Client: A strand tyrosine, with both its ring and its backbone available to a partner, marks this site on the bacterial ATP synthase epsilon chain. The binder is a nanobody, numbered sequentially along its chain.

The target: MAEAKKTIHLELITPSEIAIHRDVYSIIAPGIDGYLGILPGHTNLITSLKPGKLILKFGEEEKVLRIGSGYLEVTPAQVILLTEFVKVSEEEREEMEKWAIEYEPHE

The starting nanobody: QVQLVESGGGLVQPGGSLRLSCAASGFTISDYVMTWVRQAPGKGPEWIADISLSIPPIRDDSTKGRFTISRDNAKNTLYLQMTSLKPEDTALYYCTALGWGPGYTGLADEYRGPGTQVTVSS

The predicted pose of the binder on its target:
Amino acid sequence: MAEAKKTIHLELITPSEIAIHRDVYSIIAPGIDGYLGILPGHTNLITSLKPGKLILKFGEEEKVLRIGSGYLEVTPAQVILLTEFVKVSEEEREEMEKWAIEYEPHE
Amino acid sequence: QVQLVESGGGLVQPGGSLRLSCAASGFTISDYVMTWVRQAPGKGPEWIADISLSIPPIRDDSTKGRFTISRDNAKNTLYLQMTSLKPEDTALYYCTALGWGPGYTGLADEYRGPGTQVTVSS
């Protein structure tokens, strides 16, 4: 039995209609002082984000999004990312809607 | 030592074509998100396109259909093919690389080249 790969629960929130609600293997985010790499088990962190690239890895895929200014909070339970906007291609728009999936809360 | 070096810029007439190159050393470009950016005089940087393992390029509408990003992993080189060039394409063009550094440190690596000038003028 293959060992399951650990994930990070991401909540990406914008004022617009785009919200991402997804487990990912890794996050690269544009921190105000440089790009941040977040893996499962990352220490707690709160920082500002500048406009730049957001890279998400999940399954066999890697997604590159452009985001605006915002904030990032890393906790043991989840990563919350607030940003002014997310820019995606038309092809990725349908994929982004699938990314807002499938959080299955435990009771 | 990490280095990105752009080439292929120059003076070209409107309607012309150019192919820009970004040669990378010190890291493997297929492990990084590679990006072309341009900056015209008096303007902020303008993202053109990214290339990664599985995501189609995200592009600015003003270059739609005229610019194509590509890479040659064997030569460790990123390319930008530009066609139907216009005077408003005049800018410094540079590449960036974003990815994980060796070992996990909580920081990603971002590299940028010095750029190559493209001037579109009669």

How do they meet?

Consultant: Every structure and binding effect here is computed, with none measured. That tyrosine is the target's Y35, and the binder's CDR3 surrounds it with L98, A108 and E110. CDR2 lies against target E62 through V64. Each trial modifies the template, meaning the best design so far.

Client: Does a variant with G106R and E110D, both in CDR3, bind less or more avidly than the start?

Consultant: Far less avidly, by prediction. Binder G106 makes a backbone hydrogen bond with target G37, and E110 rests on target Y35. The variant has no reliable pose, so crowding by arginine and the shorter reach of aspartate are only possible causes.

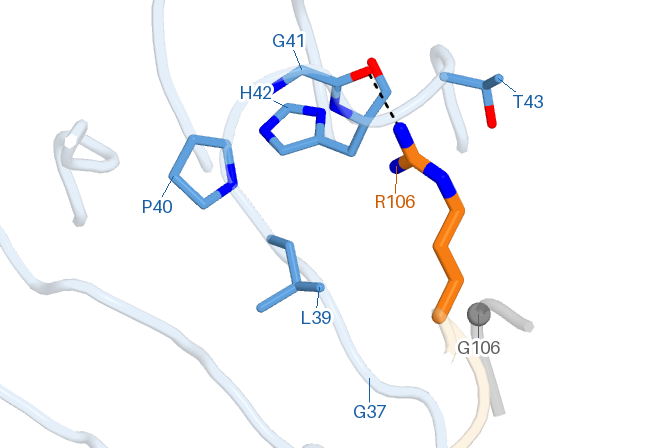
G106R near target G37, L39 and H42, with the old side chain gray, the new one orange and target residues blue. In every panel, a dashed line is a polar contact in that particular model; the text follows the consensus of the predictions, so the two can differ.

Client: Would S52Y in CDR2 strengthen the grip?

Consultant: No, the predicted grip weakens sharply. The serine only grazes target E62 and V64. The tyrosine variant cannot be placed with confidence; perhaps that gap is too tight for a large ring.

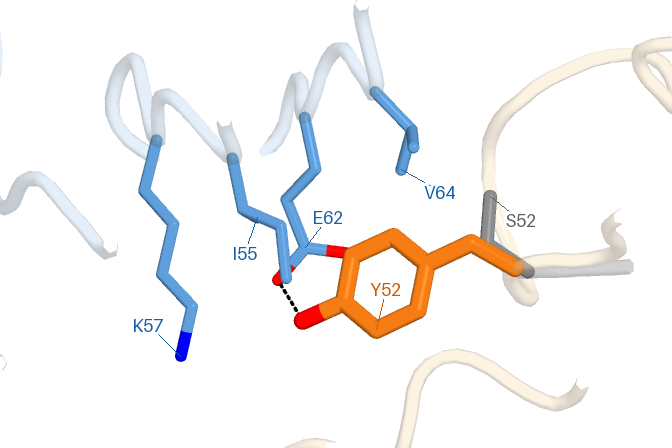
S52Y beside target I55, E62 and V64.

Client: Is L98Y with Y104G, in CDR3, expected to enhance or reduce affinity?

Consultant: It is expected to reduce it greatly. Binder L98 nestles among target I28, Y35, K53 and I55, while Y104 touches target L39 and hydrogen-bonds to the G37 backbone. The new arrangement is uncertain, but one substitution may overfill a pocket while the other strips away a useful ring.

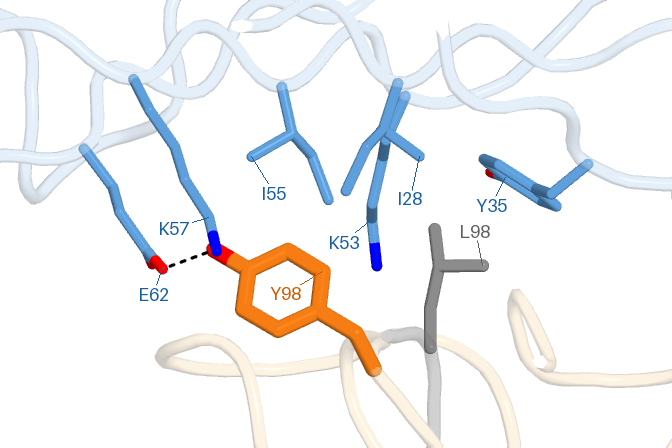
L98Y among target I28, Y35, K53 and I55.

Client: Frankly, are S54I and I55D in CDR2 bad news for binding?

Consultant: Yes, predicted binding suffers. Binder S54 hydrogen-bonds to the backbone of target E62, and binder I55 lies along E62, K63 and V64. No dependable pose emerges, though isoleucine lacks the hydroxyl, and aspartate might be repelled by E62.

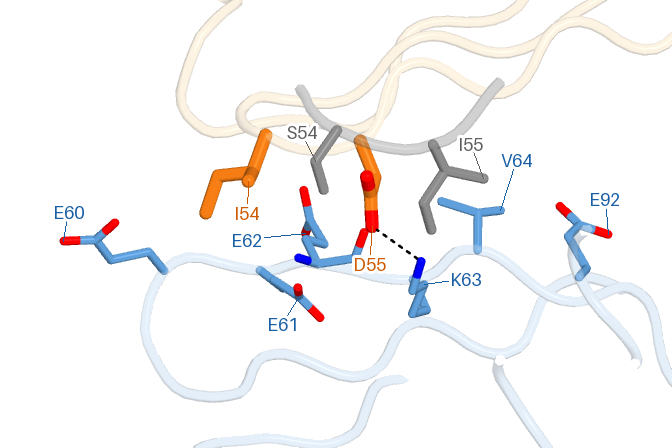
S54I and I55D near target E62, K63, V64 and E92.

Client: Can you tell me whether S54N with E110V improves or worsens binding?

Consultant: It worsens predicted binding severely. The substitutions alter the side chains that meet target E62 and Y35. With no trustworthy picture of the new contacts, neither can take the blame alone.

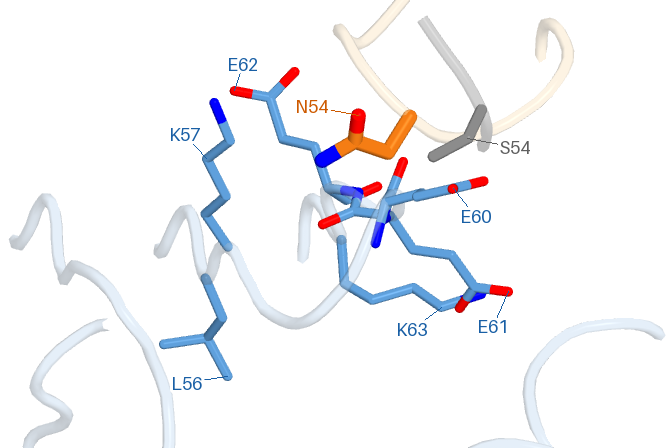
S54N laid onto the earlier design's pose, near target E61, E62 and K63.

Client: With L98V and L107Y in CDR3, does the nanobody bind less or more avidly?

Consultant: More avidly, as modelled, and this becomes the template. Binder V98 gives up target I28 but keeps Y35, K53 and I55. Binder Y107 settles onto target L36, which the leucine only brushed, so the broader ring may cover that strand better. Elsewhere, binder D60 gains a salt bridge to target K87, and binder I55 leaves target K63. Either substitution could be responsible.

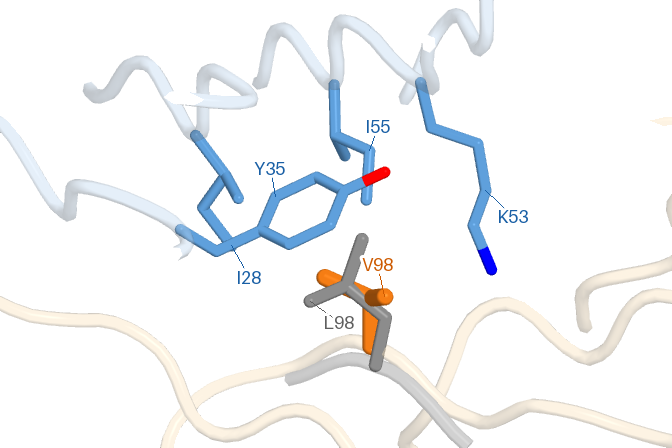
L98V among target I28, Y35, K53 and I55.

Client: Would V33M and T35D in CDR1 strengthen the grip?

Consultant: No, the computed grip is much weaker. Binder V33 sits against target I55 and V64, and T35 hydrogen-bonds to target K53. Aspartate near lysine sounds attractive, but burying a charge can be costly, and methionine may not fit. The variant's pose is too uncertain to decide.

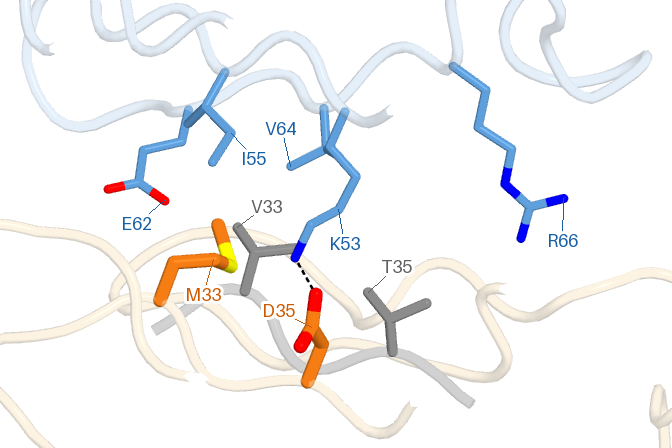
V33M and T35D near target K53, I55 and V64.

Client: Is the binder's I55G expected to enhance or reduce affinity?

Consultant: It is expected to enhance it, and it joins the template. The isoleucine's packing on target E62 and V64 disappears, and glycine only skims target E92. However, binder P56 now meets target E91 and E92, and binder D50 meets target K53. Glycine plausibly lets CDR2 resettle toward the helix, outweighing two lost links: binder S52 to target E62, and binder D60 to target K87.

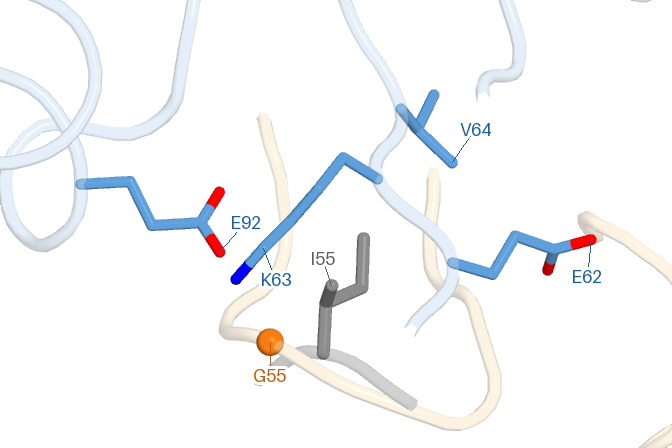
Binder I55G near target E62, V64 and E92.

Client: Are V33I in CDR1 and D50G in CDR2 bad news?

Consultant: Yes, predicted binding suffers badly. Binder V33 touches target K53, I55 and V64, while D50 lies against K53 and forms a salt bridge with target R66. No convincing pose remains. Glycine cannot pair with that arginine, and isoleucine may crowd its neighbours.

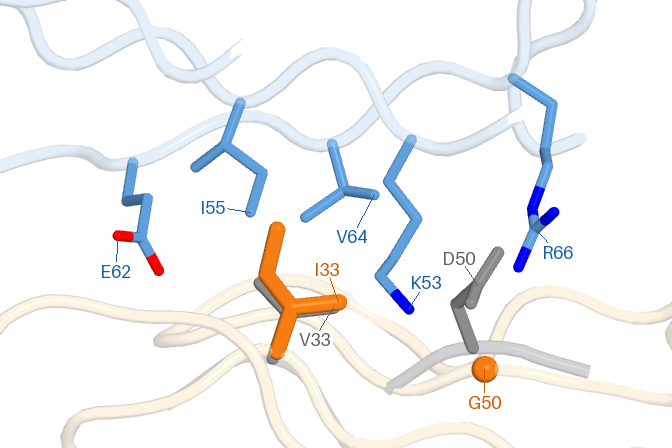
V33I and D50G laid onto the earlier design's pose, near target K53, V64 and R66.

Client: Does S52H with G106K improve or worsen binding?

Consultant: It worsens it greatly in the prediction. Binder H52 gains packing on target V64, but K106 loses glycine's backbone bond to target G37 and hardly reaches G37 or L39. Binder D50 also loses its packing on target K53, and binder I58 on target L65 and K87. One added contact apparently cannot repay those losses.

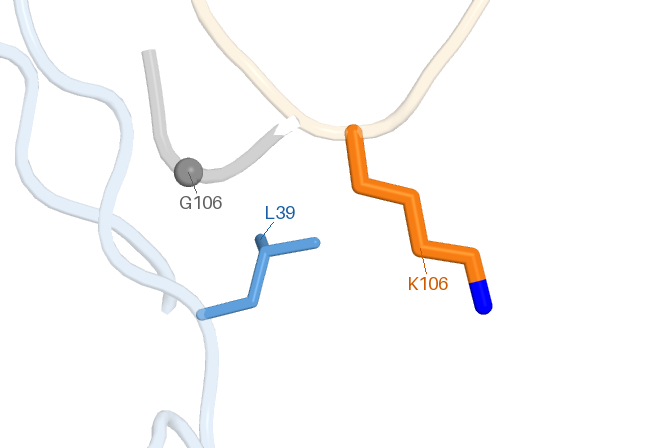
G106K near target L39, with the old binder laid onto the new pose.

Client: Does the variant with G55R and Y107D bind less or more avidly than the template?

Consultant: Much less avidly, as computed. Binder R55 forms a salt bridge with target E92, but D107 finds no lasting partner where tyrosine covered target G34 and L36. CDR2 also trades contacts: binder S52, I58 and D60 gain some, while P56 loses target E91 and E92, and D50 its packing on K53. The lost packing seems to outweigh the new charge pairs.

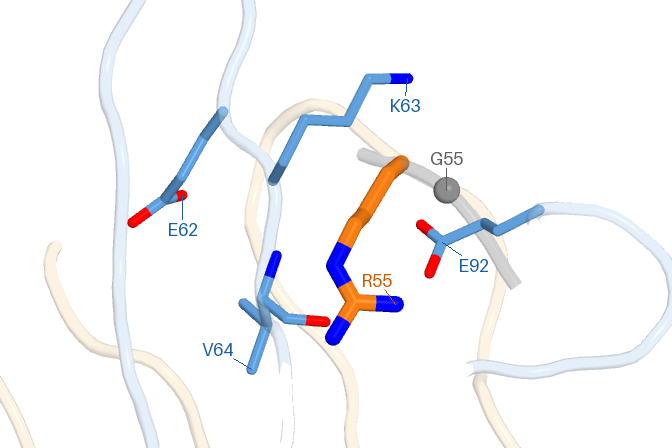
G55R near target E62, V64 and E92.

Client: Would P56L in CDR2 and T96L in CDR3 strengthen the grip?

Consultant: Yes, predicted binding strengthens, and both enter the template. Binder L56 keeps target E91 and E92 but drops S89. Binder L96 scarcely touches target K53, to which threonine hydrogen-bonded, and binder S54 loses its bond to target E62. These contacts do not explain the gain.

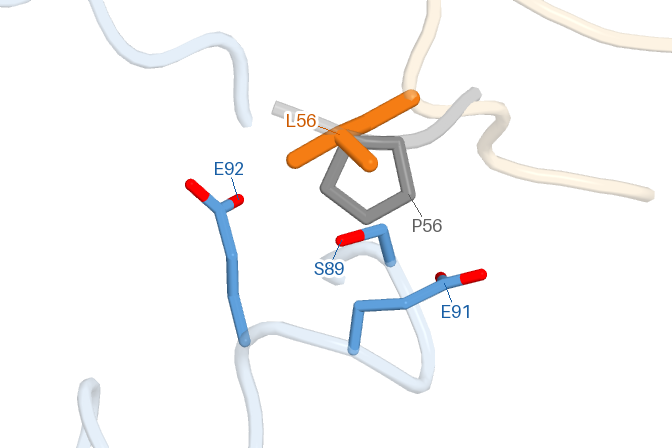
P56L beside target S89, E91 and E92.

Client: Is E110I alone expected to enhance or reduce affinity?

Consultant: It is expected to reduce it steeply. Glutamate lies on target Y35, whereas the isoleucine variant has no credible placement. This trial isolates the position, suggesting that a branched hydrophobe cannot replace glutamate's reach or charge.

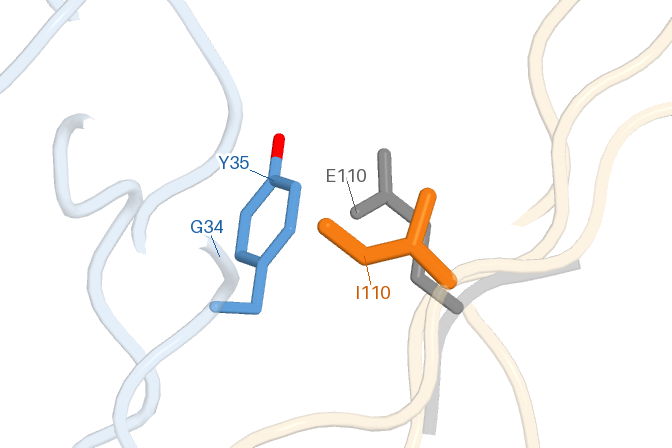
E110I laid onto the earlier design's pose, beside target G34 and Y35.

Client: Are L56V in CDR2 and G99T in CDR3 bad news?

Consultant: Yes, modelled binding falls a long way. Binder L56 leans on target E91 and E92, and G99 lightly brushes target I28. The new geometry is unresolved; valine might fall short of the helix, or threonine might distort CDR3.

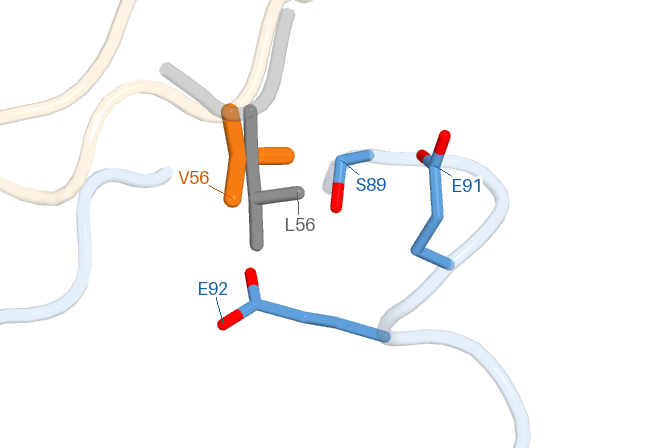
L56V laid onto the earlier design's pose, near target S89, E91 and E92.

Client: Can you tell me whether V98Y with E110F improves or worsens binding?

Consultant: It worsens predicted binding drastically. Both original residues touch target Y35, with V98 also meeting target K53 and I55. Extra rings could crowd that tyrosine, although no firm pose shows it.

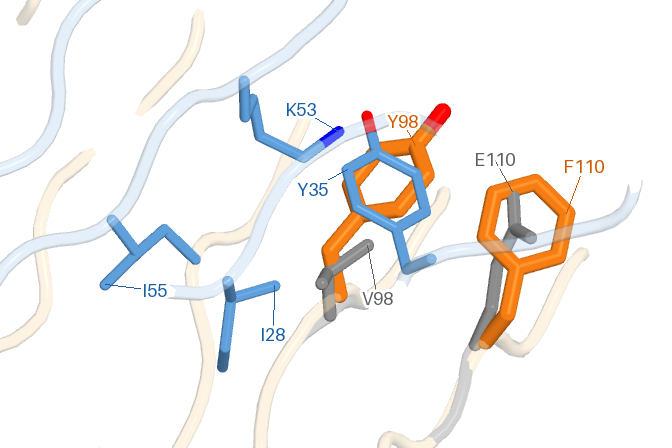
V98Y and E110F laid onto the earlier design's pose, near target Y35, K53 and I55.

Client: With I58M in CDR2 and L96V in CDR3, is binding less or more avid?

Consultant: Far less avid, by prediction. Binder I58 fits among target V64, L65, K87, V88 and S89, while L96 only grazes target K53. Flexible methionine may fill that hollow poorly, but the pose is doubtful and valine could contribute.

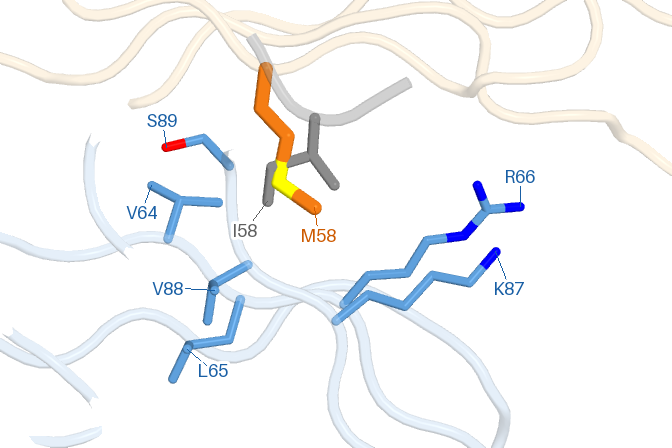
I58M among target V64, L65, K87, V88 and S89.

Client: Would D50Q and E110M strengthen the grip?

Consultant: No, the predicted grip weakens greatly. The binder loses two acids, one paired with target R66 and one resting on target Y35. Where their replacements sit is unclear, but neutral glutamine cannot reproduce the salt bridge.

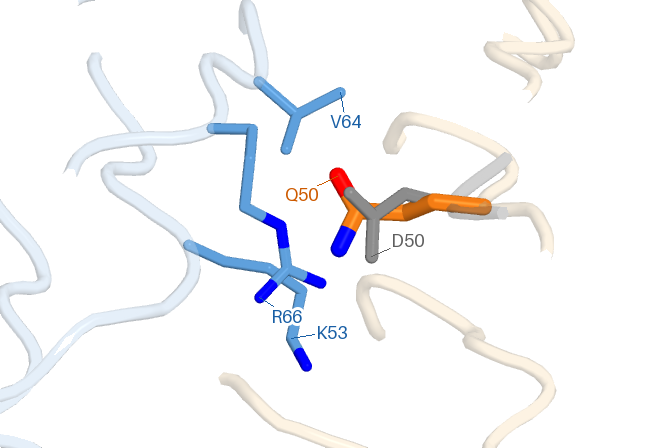
D50Q laid onto the earlier design's pose, near target K53, V64 and R66.

Client: Which design comes out best overall?

Consultant: The one carrying I55G, P56L, T96L, L98V and L107Y. It is predicted to bind far better than the start, with a confidently modelled interface.

Its sequence: QVQLVESGGGLVQPGGSLRLSCAASGFTISDYVMTWVRQAPGKGPEWIADISLSGLPIRDDSTKGRFTISRDNAKNTLYLQMTSLKPEDTALYYCLAVGWGPGYTGYADEYRGPGTQVTVSS

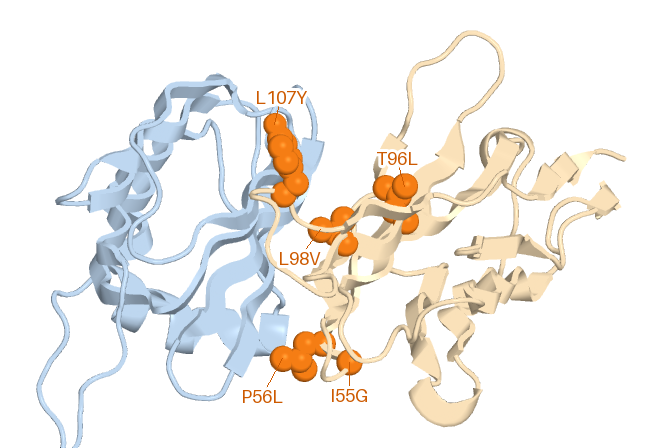
The whole final complex, with the target pale blue, the binder pale orange and side chains that differ from the start as orange spheres.

Client: So what does this target want from a binder?

Consultant: The predictions favor a CDR3 that pairs backbones with the target, G106 with target G37 and A108 with target Y35. Around that pairing go binder aromatics: W100 and Y104 toward target L39, and Y107 on target L36. Target Y35 is best flanked by a compact hydrophobe at binder position 98 and glutamate at 110.

Elsewhere they favor the binder's small V33 against target I55 and V64, T35's hydroxyl at target K53, acidic D50 opposite target R66, and branched I58 beside target L65 and V88. Binder G55 and L56 suit the approach to the helix, while framework D61 and K64 form salt bridges with target K87 and E90, respectively.

They disfavor tyrosine at binder position 52 and isoleucine at 110. On the less direct evidence of paired substitutions, they also argue against long side chains at 106, tyrosine at 98, removing the rings at 104 or 107, and neutralizing D50.